Target, a YolD-like family protein from Virgibacillus: MQDRGTIKWTASTMMMPEQTAMLKKYFAETEHKEKPILDEQQLADINMKLQCALHNDLTVKVKHFKNHDYYHVKGKLKMINSKRCTLQLNDADHTEIAFENLLDVTVL

Starting nanobody, numbered sequentially along the chain: QVQLVESGGGLVQAGGSLRLSCAASGFTGFIITMRWYRQAPGKEREWVAAIESFDGNTYYADSVKGRFTISRDNAKNTVYLQMNSLKPEDTAVYYCNVEDLIPGAGRGDYWGQGTQVTVSA

Structure prediction before any mutation:
């Protein structure tokens, strides 16, 4: 459990139901992750791994951004859809990932 | 920095052949499509040929089908246009176009500066 530090309370402050809701929203927003900006080395690495995995029919683990969080999916690459700008995998759910949300590729 | 450099243009007699090259460098995205366009004096730029990176499929405008062949060197990020049975109507500046998909950012679209092809009667 991450200790986010102590929220400073004054001795005279009472927690009202509205204040409790505000604190819950604050903590939910602090758990939101931001979409990172990938540098040129990261982009080149992802490009190389995608080409390698497509050419050699390799299984990959793909990291992608969704709903303020990071997710991973494993599978072989099915195709790159140029019109939709997406990466499609041959996993159980037939996952389709927009390139704008593609963050990393690892060859397994 | 992305660069596209066309070469191989020149003057040729009708019925002759030329091979254009487009060298792509500085791409950090996944190249999905490489194309050739051309523009004759006083006319709008028109599409000529395309090659898709994923499946290698090629496509041609009706005006060049059977005479022109687009191809790609996988190792060099270079696209070629072999132009056979050239006609005076093929006289134009030929432009290379590349699309890529950039992880985290989306689609990129890039153009070269062009190479002149002149076909004399």
């Amino acid at each position: 459990m991450q200790d986010r530090g102590t929220i400073k309370w004054t001795a005279s402050t009472m927690m009202m139901p509205e204040q409790t809701a505000m604190l819950k929203k604050y903590f939910a927003e602090t758990e939101h992750k931001e979409k990172p900006i990938l540098d040129e080395q990261q982009l080149a690495d992802i490009n190389m791994k995608l080409q390698c995995a497509l050419h050699n029919d390799l299984t990959v683990k793909v990291k992608h951004f969704k709903n303020h969080d990071y997710y991973h999916v494993k599978g072989k690459l099915k195709m790159i859809n140029s019109k939709r700008c997406t990466l499609q995998l041959n996993d159980a759910d037939h996952t389709e990932i927009a390139f704008e949300n593609l963050l990393d590729v690892t060859v397994l | 920095q992305v660069q596209l450099v066309e070469s191989g243009g020149g003057l040729v007699q009708a019925g002759g052949s030329l091979r254009l090259s487009c060298a792509a460098s500085g791409f950090t995205g996944f190249i999905i499509t490489m194309r050739w366009y051309r523009q004759a004096p006083g006319k709008e730029r028109e599409w000529v040929a395309a090659i898709e990176s994923f499946d290698g499929n090629t496509y041609y405008a009706d005006s060049v089908k059977g005479r022109f062949t687009i191809s790609r060197d996988n190792a060099k990020n270079t696209v070629y246009l072999q132009m056979n049975s050239l006609k005076p109507e093929d006289t134009a500046v030929y432009y290379c176009n590349v699309e890529d998909l950039i992880p985290g950012a989306g689609r990129g679209d890039y153009w070269g500066q062009g190479t002149q092809v002149t076909v004399s009667a």

All structures described here, and all gains, losses and ties in binding, were computed rather than measured.

## Trial 1: I32L/F54D/I102V/G104N

Honestly, the I32L/F54D/I102V/G104N mutant looked like a big step backward in predicted binding. In the starting nanobody, I32 (CDR1) had rested on target S82, F54 (CDR2) had grazed target L54 and I80, and I102 (CDR3) had leaned on target L43. The backbone of G104, also in CDR3, had hydrogen-bonded to target K35, F99 and L102. The mutant could not be placed reliably, so no single mutation could be blamed.

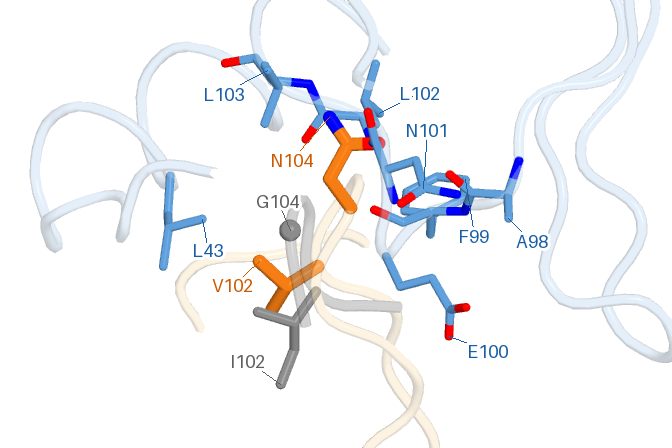
G104N and I102V on the earlier pose near target L43, F99 and L102, with old side chains gray, new ones orange and target residues blue. Each close-up shows one of several predicted models, with close polar atoms joined by dashes; the text goes by what most predictions agree on, which may be fewer bonds.

## Trial 2: F30H/G104Q/R107D

Tried F30H/G104Q/R107D; binding dropped sharply, per the model, and no convincing complex formed. F30 in CDR1 had lain against target L50, Q51, L54 and I80, a mostly hydrophobic patch that may suit polar histidine poorly. R107 in CDR3 had touched target C85 and hydrogen-bonded to the backbone of target S82 and K83, bonds an aspartate side chain cannot donate. G104 changed too, leaving the cause open.

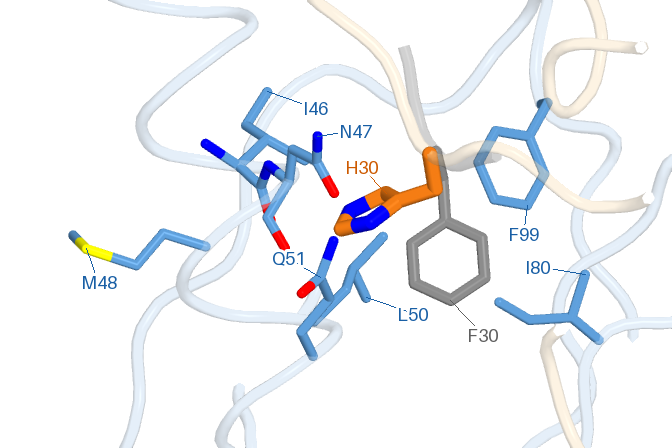
F30H on the earlier pose, near target L50, Q51 and I80.

## Trial 3: I32L

I32L greatly weakened predicted binding. Isoleucine had packed against target S82, and moving its branch one carbon outward left no trustworthy pose. That modest contact hardly explained so large an effect, though it suggested that I32L alone could have accounted for trial 1.

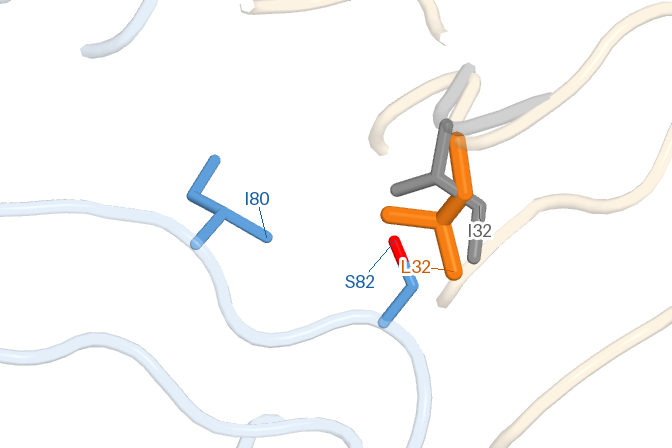
I32L on the earlier pose, beside target I80 and S82.

## Trial 4: L101T

Honestly, the L101T mutant looked like a major setback in the model, with no dependable pose. L101 in CDR3 had nestled against target C85 and F99. Threonine is shorter and carries a hydroxyl, so it probably covered this nonpolar surface poorly.

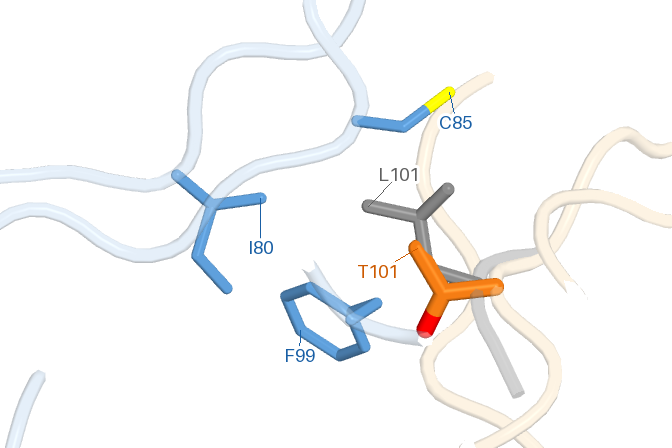
L101T on the earlier pose, near target I80, C85 and F99.

## Trial 5: F30H/F54Y/L101G/P103L

Tried F30H/F54Y/L101G/P103L; modelled binding fell steeply, and the pose became uncertain. Binder F54 had been peripheral, but F30 and L101 had covered hydrophobic surface, as had P103 (CDR3) against target L43, I46, F99 and L102. Stripping away the L101 side chain echoed trial 4, although any of the four changes could have contributed.

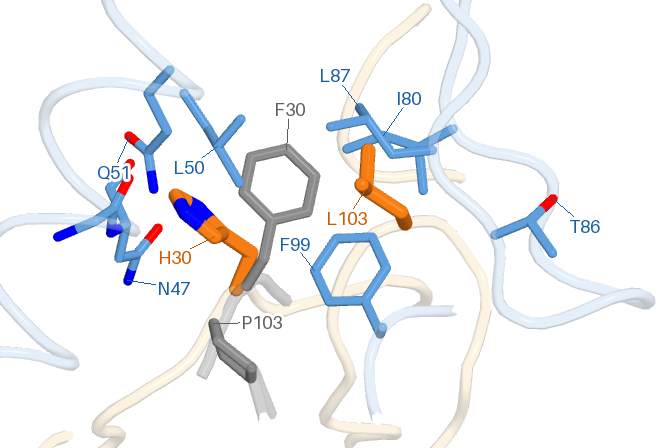
P103L and F30H on the earlier pose, near target I46, L50, I80 and F99.

## Trial 6: T28V/G29S/F54D/G104N

T28V/G29S/F54D/G104N improved predicted binding and became the working design. N104 kept glycine's backbone bonds to target K35 and F99. It also packed on target L38 and L43, and its side chain hydrogen-bonded to the backbone of target P36, L38 and L102. An asparagine amide can both donate and accept, which suits exposed loop backbone.

Other contacts thinned. In CDR1, T28 had packed on target L43 and G29 had made a backbone bond to target N47, whereas V28 and S29 only brushed the helix around N47. Binder D54 had no lasting contact, binder I102 and P103 eased off target L43, and F30 eased off target L54. N104 was the likeliest source of the gain, but it was never tested alone.

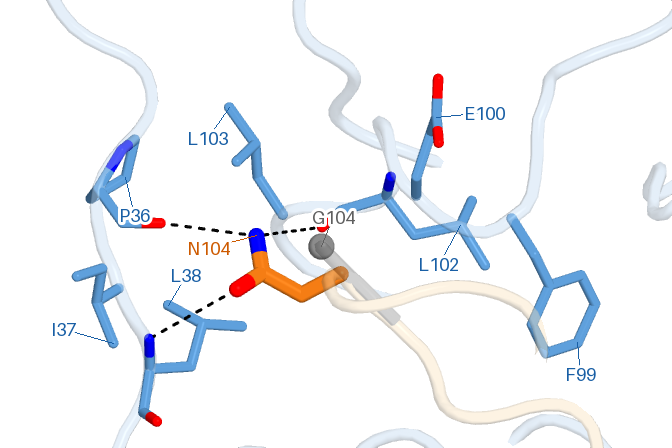
G104N among target P36, L38, F99 and L102.

## Trial 7: G108Q

Honestly, the G108Q mutant looked like an improvement in predicted binding, and it became the working design. Neither residue at this CDR3 position touched the target consistently. Elsewhere, F27 in CDR1 gained contact with target N47 while F30 lost it, and R107 lost its bond to target S82. These shifts did not clearly explain the gain; replacing glycine may have restrained the loop.

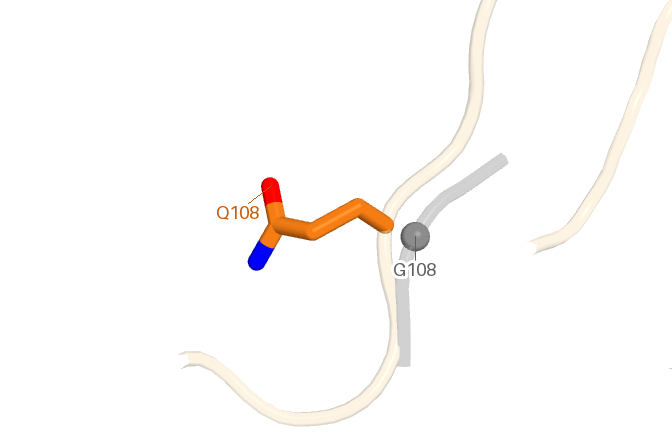
G108Q, with no target residue close enough to draw.

## Trial 8: F30W/G106A/R107K

Tried F30W/G106A/R107K; binding dropped a long way, per the model. W30 kept phenylalanine's contacts with target L50, Q51, I80 and F99, reached target L54 and hydrogen-bonded to target N47. In CDR3, K107 still met target C85, and A106 grazed target E100 much as glycine had. However, binder F27 lost target N47, and N104 lost its bond to target P36. The bulkier ring may have displaced its neighbors, but the mutations were not separated. Extra contacts at one position did not guarantee a better design.

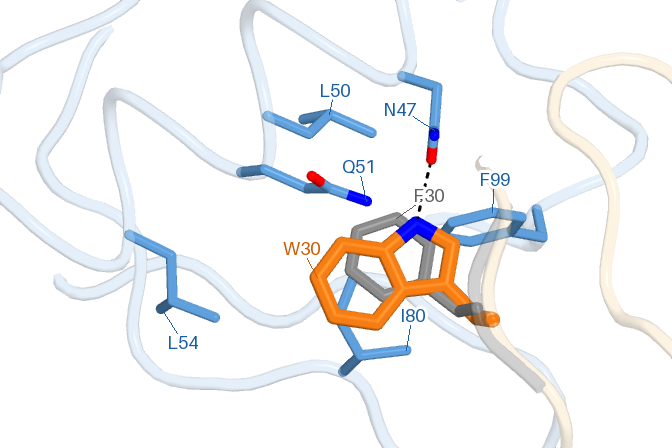
F30W against target N47, L50, Q51, L54, I80 and F99.

## Trial 9: S29R/L101T/R107T

S29R/L101T/R107T severely weakened predicted binding, leaving no credible pose. In the working design, S29 hydrogen-bonded to target N47, and both L101 and R107 lay against target C85. L101T had already been damaging alone in the starting design, which made it the leading suspect.

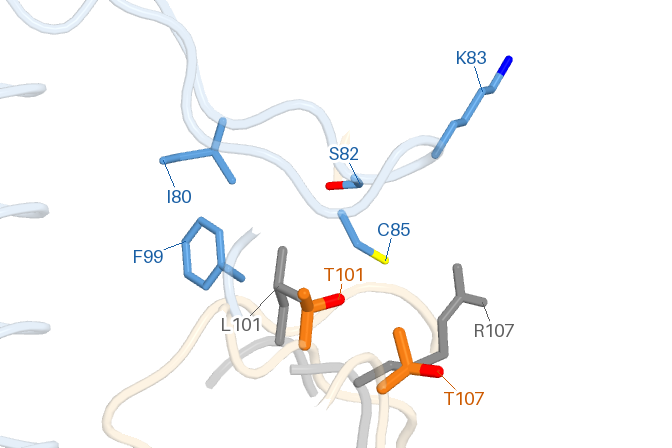
R107T and L101T on the earlier pose, near target K83, C85 and F99.

## Trial 10: F27Y/F30M/D54G

Honestly, the F27Y/F30M/D54G mutant looked like a step backward in the model. F27 had spanned target E40, L43, A44 and N47, but tyrosine kept only E40 and A44. Of F30's four partners, methionine retained only target I80, and binder position 54 went from grazing target K83 to no stable contact. R107 gained a bond to K83's backbone, while S29 lost its bond to target N47 and N104 slipped off target L43. Reduced packing by CDR1 plausibly explained the decline.

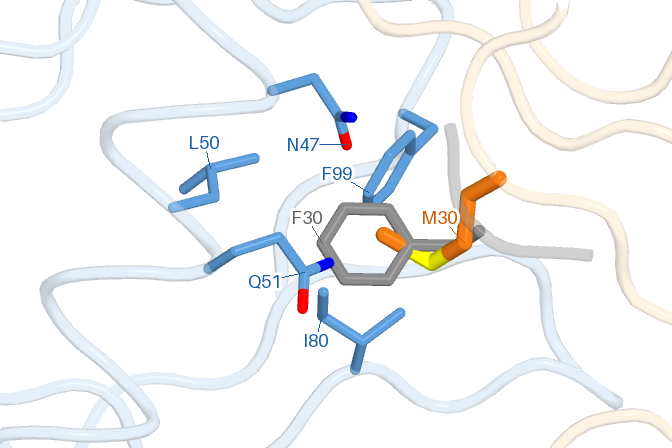
F30M near target L50, Q51, I80 and F99.

## Trial 11: F27S

Tried F27S; computed binding dropped. Serine held none of the ring's contacts with target E40, L43, A44 and N47. V28 gained a backbone bond to target N47, but N104 lost its bond to target P36. This single mutation suggested that the face of the target helix favored a large side chain lying across it.

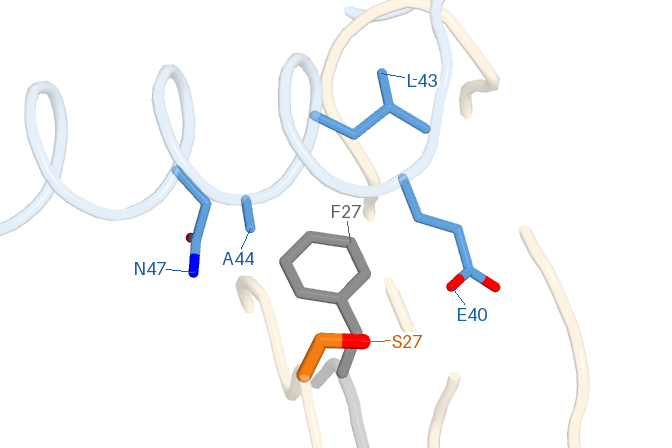
F27S beside target E40, L43, A44 and N47.

## Trial 12: D100E/I102L/N104R

D100E/I102L/N104R weakened predicted binding drastically, and the nanobody found no reliable placement. In CDR3, D100 had made no persistent contact, and I102 had only skimmed target L43 and F99. N104 had held a whole network of bonds to the target's backbone, so the much longer arginine was the most plausible culprit, though not an isolated one.

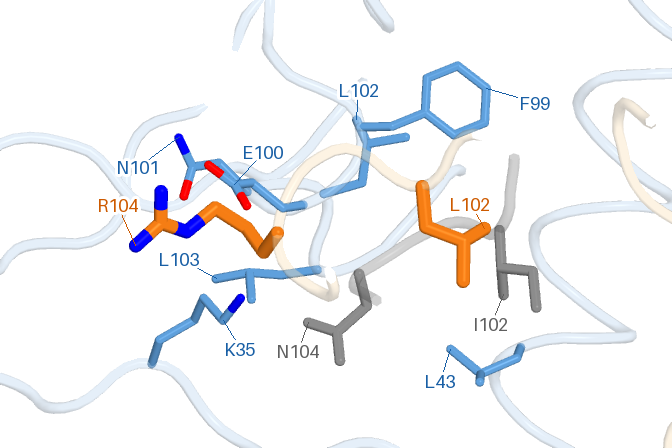
N104R and I102L on the earlier pose, near target K35, L43, F99 and L102.

## Trial 13: S29G/F30L/I32F/G106N

Honestly, the S29G/F30L/I32F/G106N mutant looked far weaker in the model, and its pose was doubtful. It removed the S29 hydroxyl that had bonded to target N47 and the F30 ring that had covered the patch around target L50 and I80. It also added bulk beside target S82 and E100, at binder positions 32 and 106 respectively. These effects could not be disentangled.

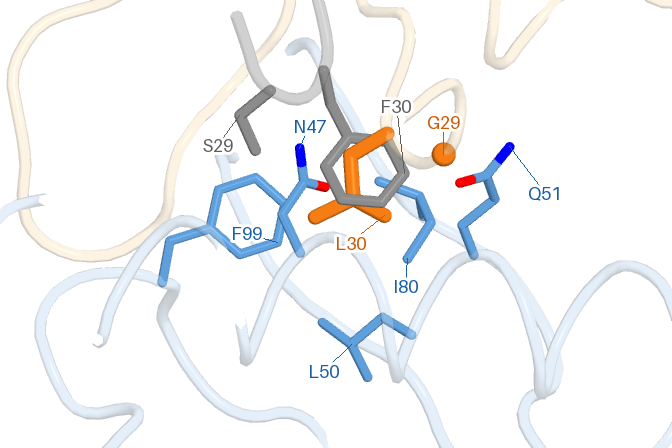
F30L and S29G near target N47, L50, Q51 and I80.

## Trial 14: F27L/S29E/F30W/R107I

Tried F27L/S29E/F30W/R107I; predicted binding plunged, with no believable complex. Three CDR1 residues that had gripped the target helix between E40 and Q51 changed at once, along with R107 beside target C85. Both variants containing W30 had now fared badly, though always alongside other mutations.

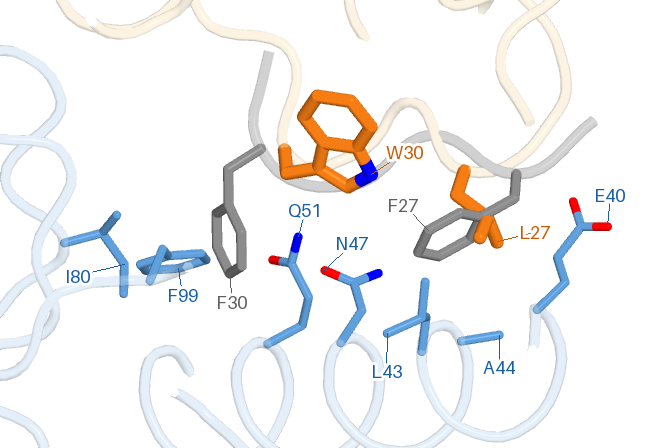
F30W and F27L on the earlier pose, near target L43, N47, Q51 and I80.

## Trial 15: I32L/D100M/A105R

I32L/D100M/A105R improved predicted binding and became the working design. In CDR3, A105 had only grazed target E100, whereas arginine hydrogen-bonded to the backbone of target L38 and packed on target L43. Its long nonpolar stem and polar tip suited both jobs, making it a likely contributor. M100, like the aspartate before it, made no lasting contact.

L32 rested on target S82 just as isoleucine had. The mutation that had been so costly in trial 3 was therefore tolerated in this setting, perhaps because the rest of the interface was now more secure.

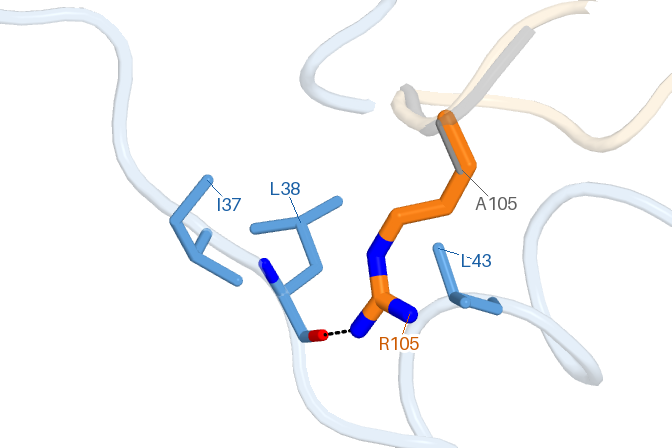
A105R beside target I37, L38 and L43.

## Trial 16: P103T

Honestly, the P103T mutant looked like a step backward for predicted binding. Proline had packed against target I46, N47 and F99; threonine instead met target L43, I46 and L102. Next door, N104 lost its contact with target L43 and its bond to target L102. Proline's rigid ring probably both fitted the hydrophobic surface and positioned N104.

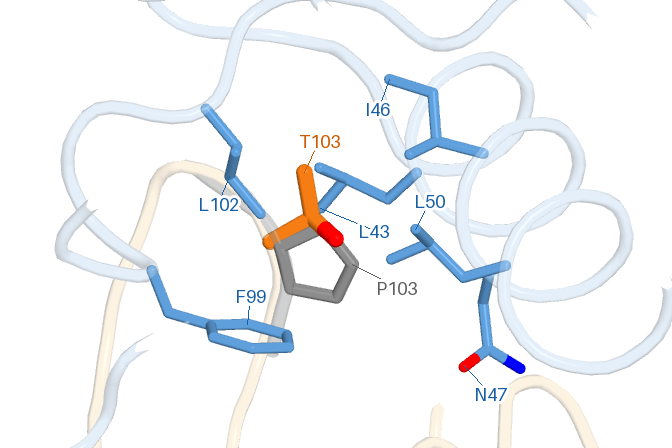
P103T among target L43, I46, F99 and L102.

## Trial 17: R107L

Tried R107L; binding held about steady, per the model, and the working design kept arginine. Leucine packed on target C85 as arginine had, and P103 gained contact with target L102. At this stage, the position apparently needed nonpolar packing more than positive charge.

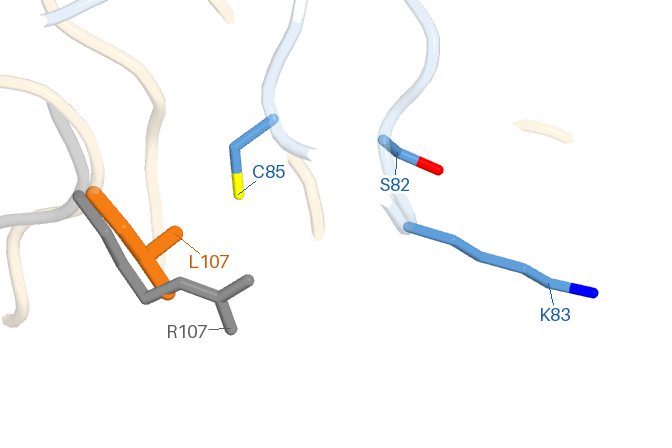
R107L near target S82, K83 and C85.

## Trial 18: S29F

S29F had little effect on predicted binding and was not carried forward. It traded serine's hydrogen bond to target N47 for packing on target L43, A44 and N47. Binder F30 and I102 gained a little contact, but F27 withdrew from target L43 and N47 toward E40. The two rings seemed to compete for the same stretch of helix.

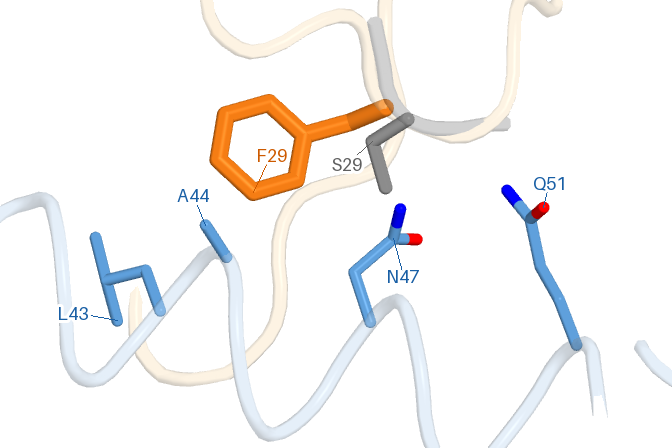
S29F against target L43, A44 and N47.

## The final design

The best design came from trial 15 and carried T28V/G29S/I32L/F54D/D100M/G104N/A105R/G108Q. Its predicted binding was far better than the starting nanobody's, and its interface was modelled with confidence.

Final sequence: QVQLVESGGGLVQAGGSLRLSCAASGFVSFILTMRWYRQAPGKEREWVAAIESDDGNTYYADSVKGRFTISRDNAKNTVYLQMNSLKPEDTAVYYCNVEMLIPNRGRQDYWGQGTQVTVSA

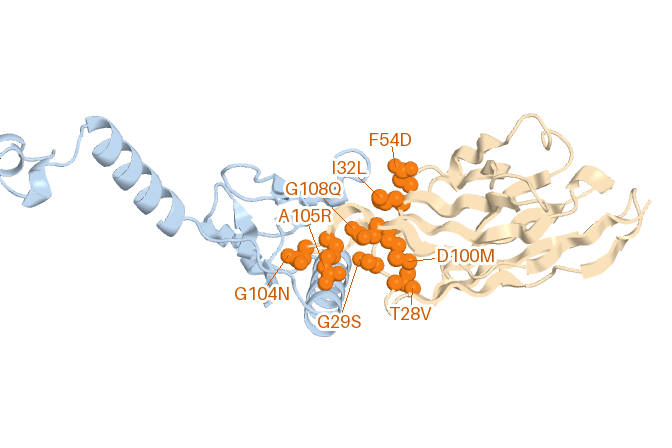
The final complex, with the target pale blue, the binder pale orange and side chains that differ from the start as orange spheres.

## What the target wants

The predictions favored hydrophobic cover from CDR1 and CDR3. Binder F27 lay along target L43, A44 and N47, and F30 covered target L50, Q51, L54, I80 and F99. L101 supplied a nonpolar side chain for target C85 and F99, and P103 a compact, rigid one for target I46 and F99. They also favored polar groups able to reach the backbone of the target loop around P36 and L38, as N104 and R105 did, although neither was tested alone.

There was more freedom at binder position 29, which took serine or phenylalanine, and at 107, which took arginine or leucine. Glutamine was preferred to glycine at 108 despite making no steady contact, and leucine's fate at 32 depended on the surrounding sequence.

The predictions argued most directly against small polar replacements for F27, L101 and P103. With less certainty, since other mutations always came along, they also argued against replacing F30 or putting a longer side chain in place of N104.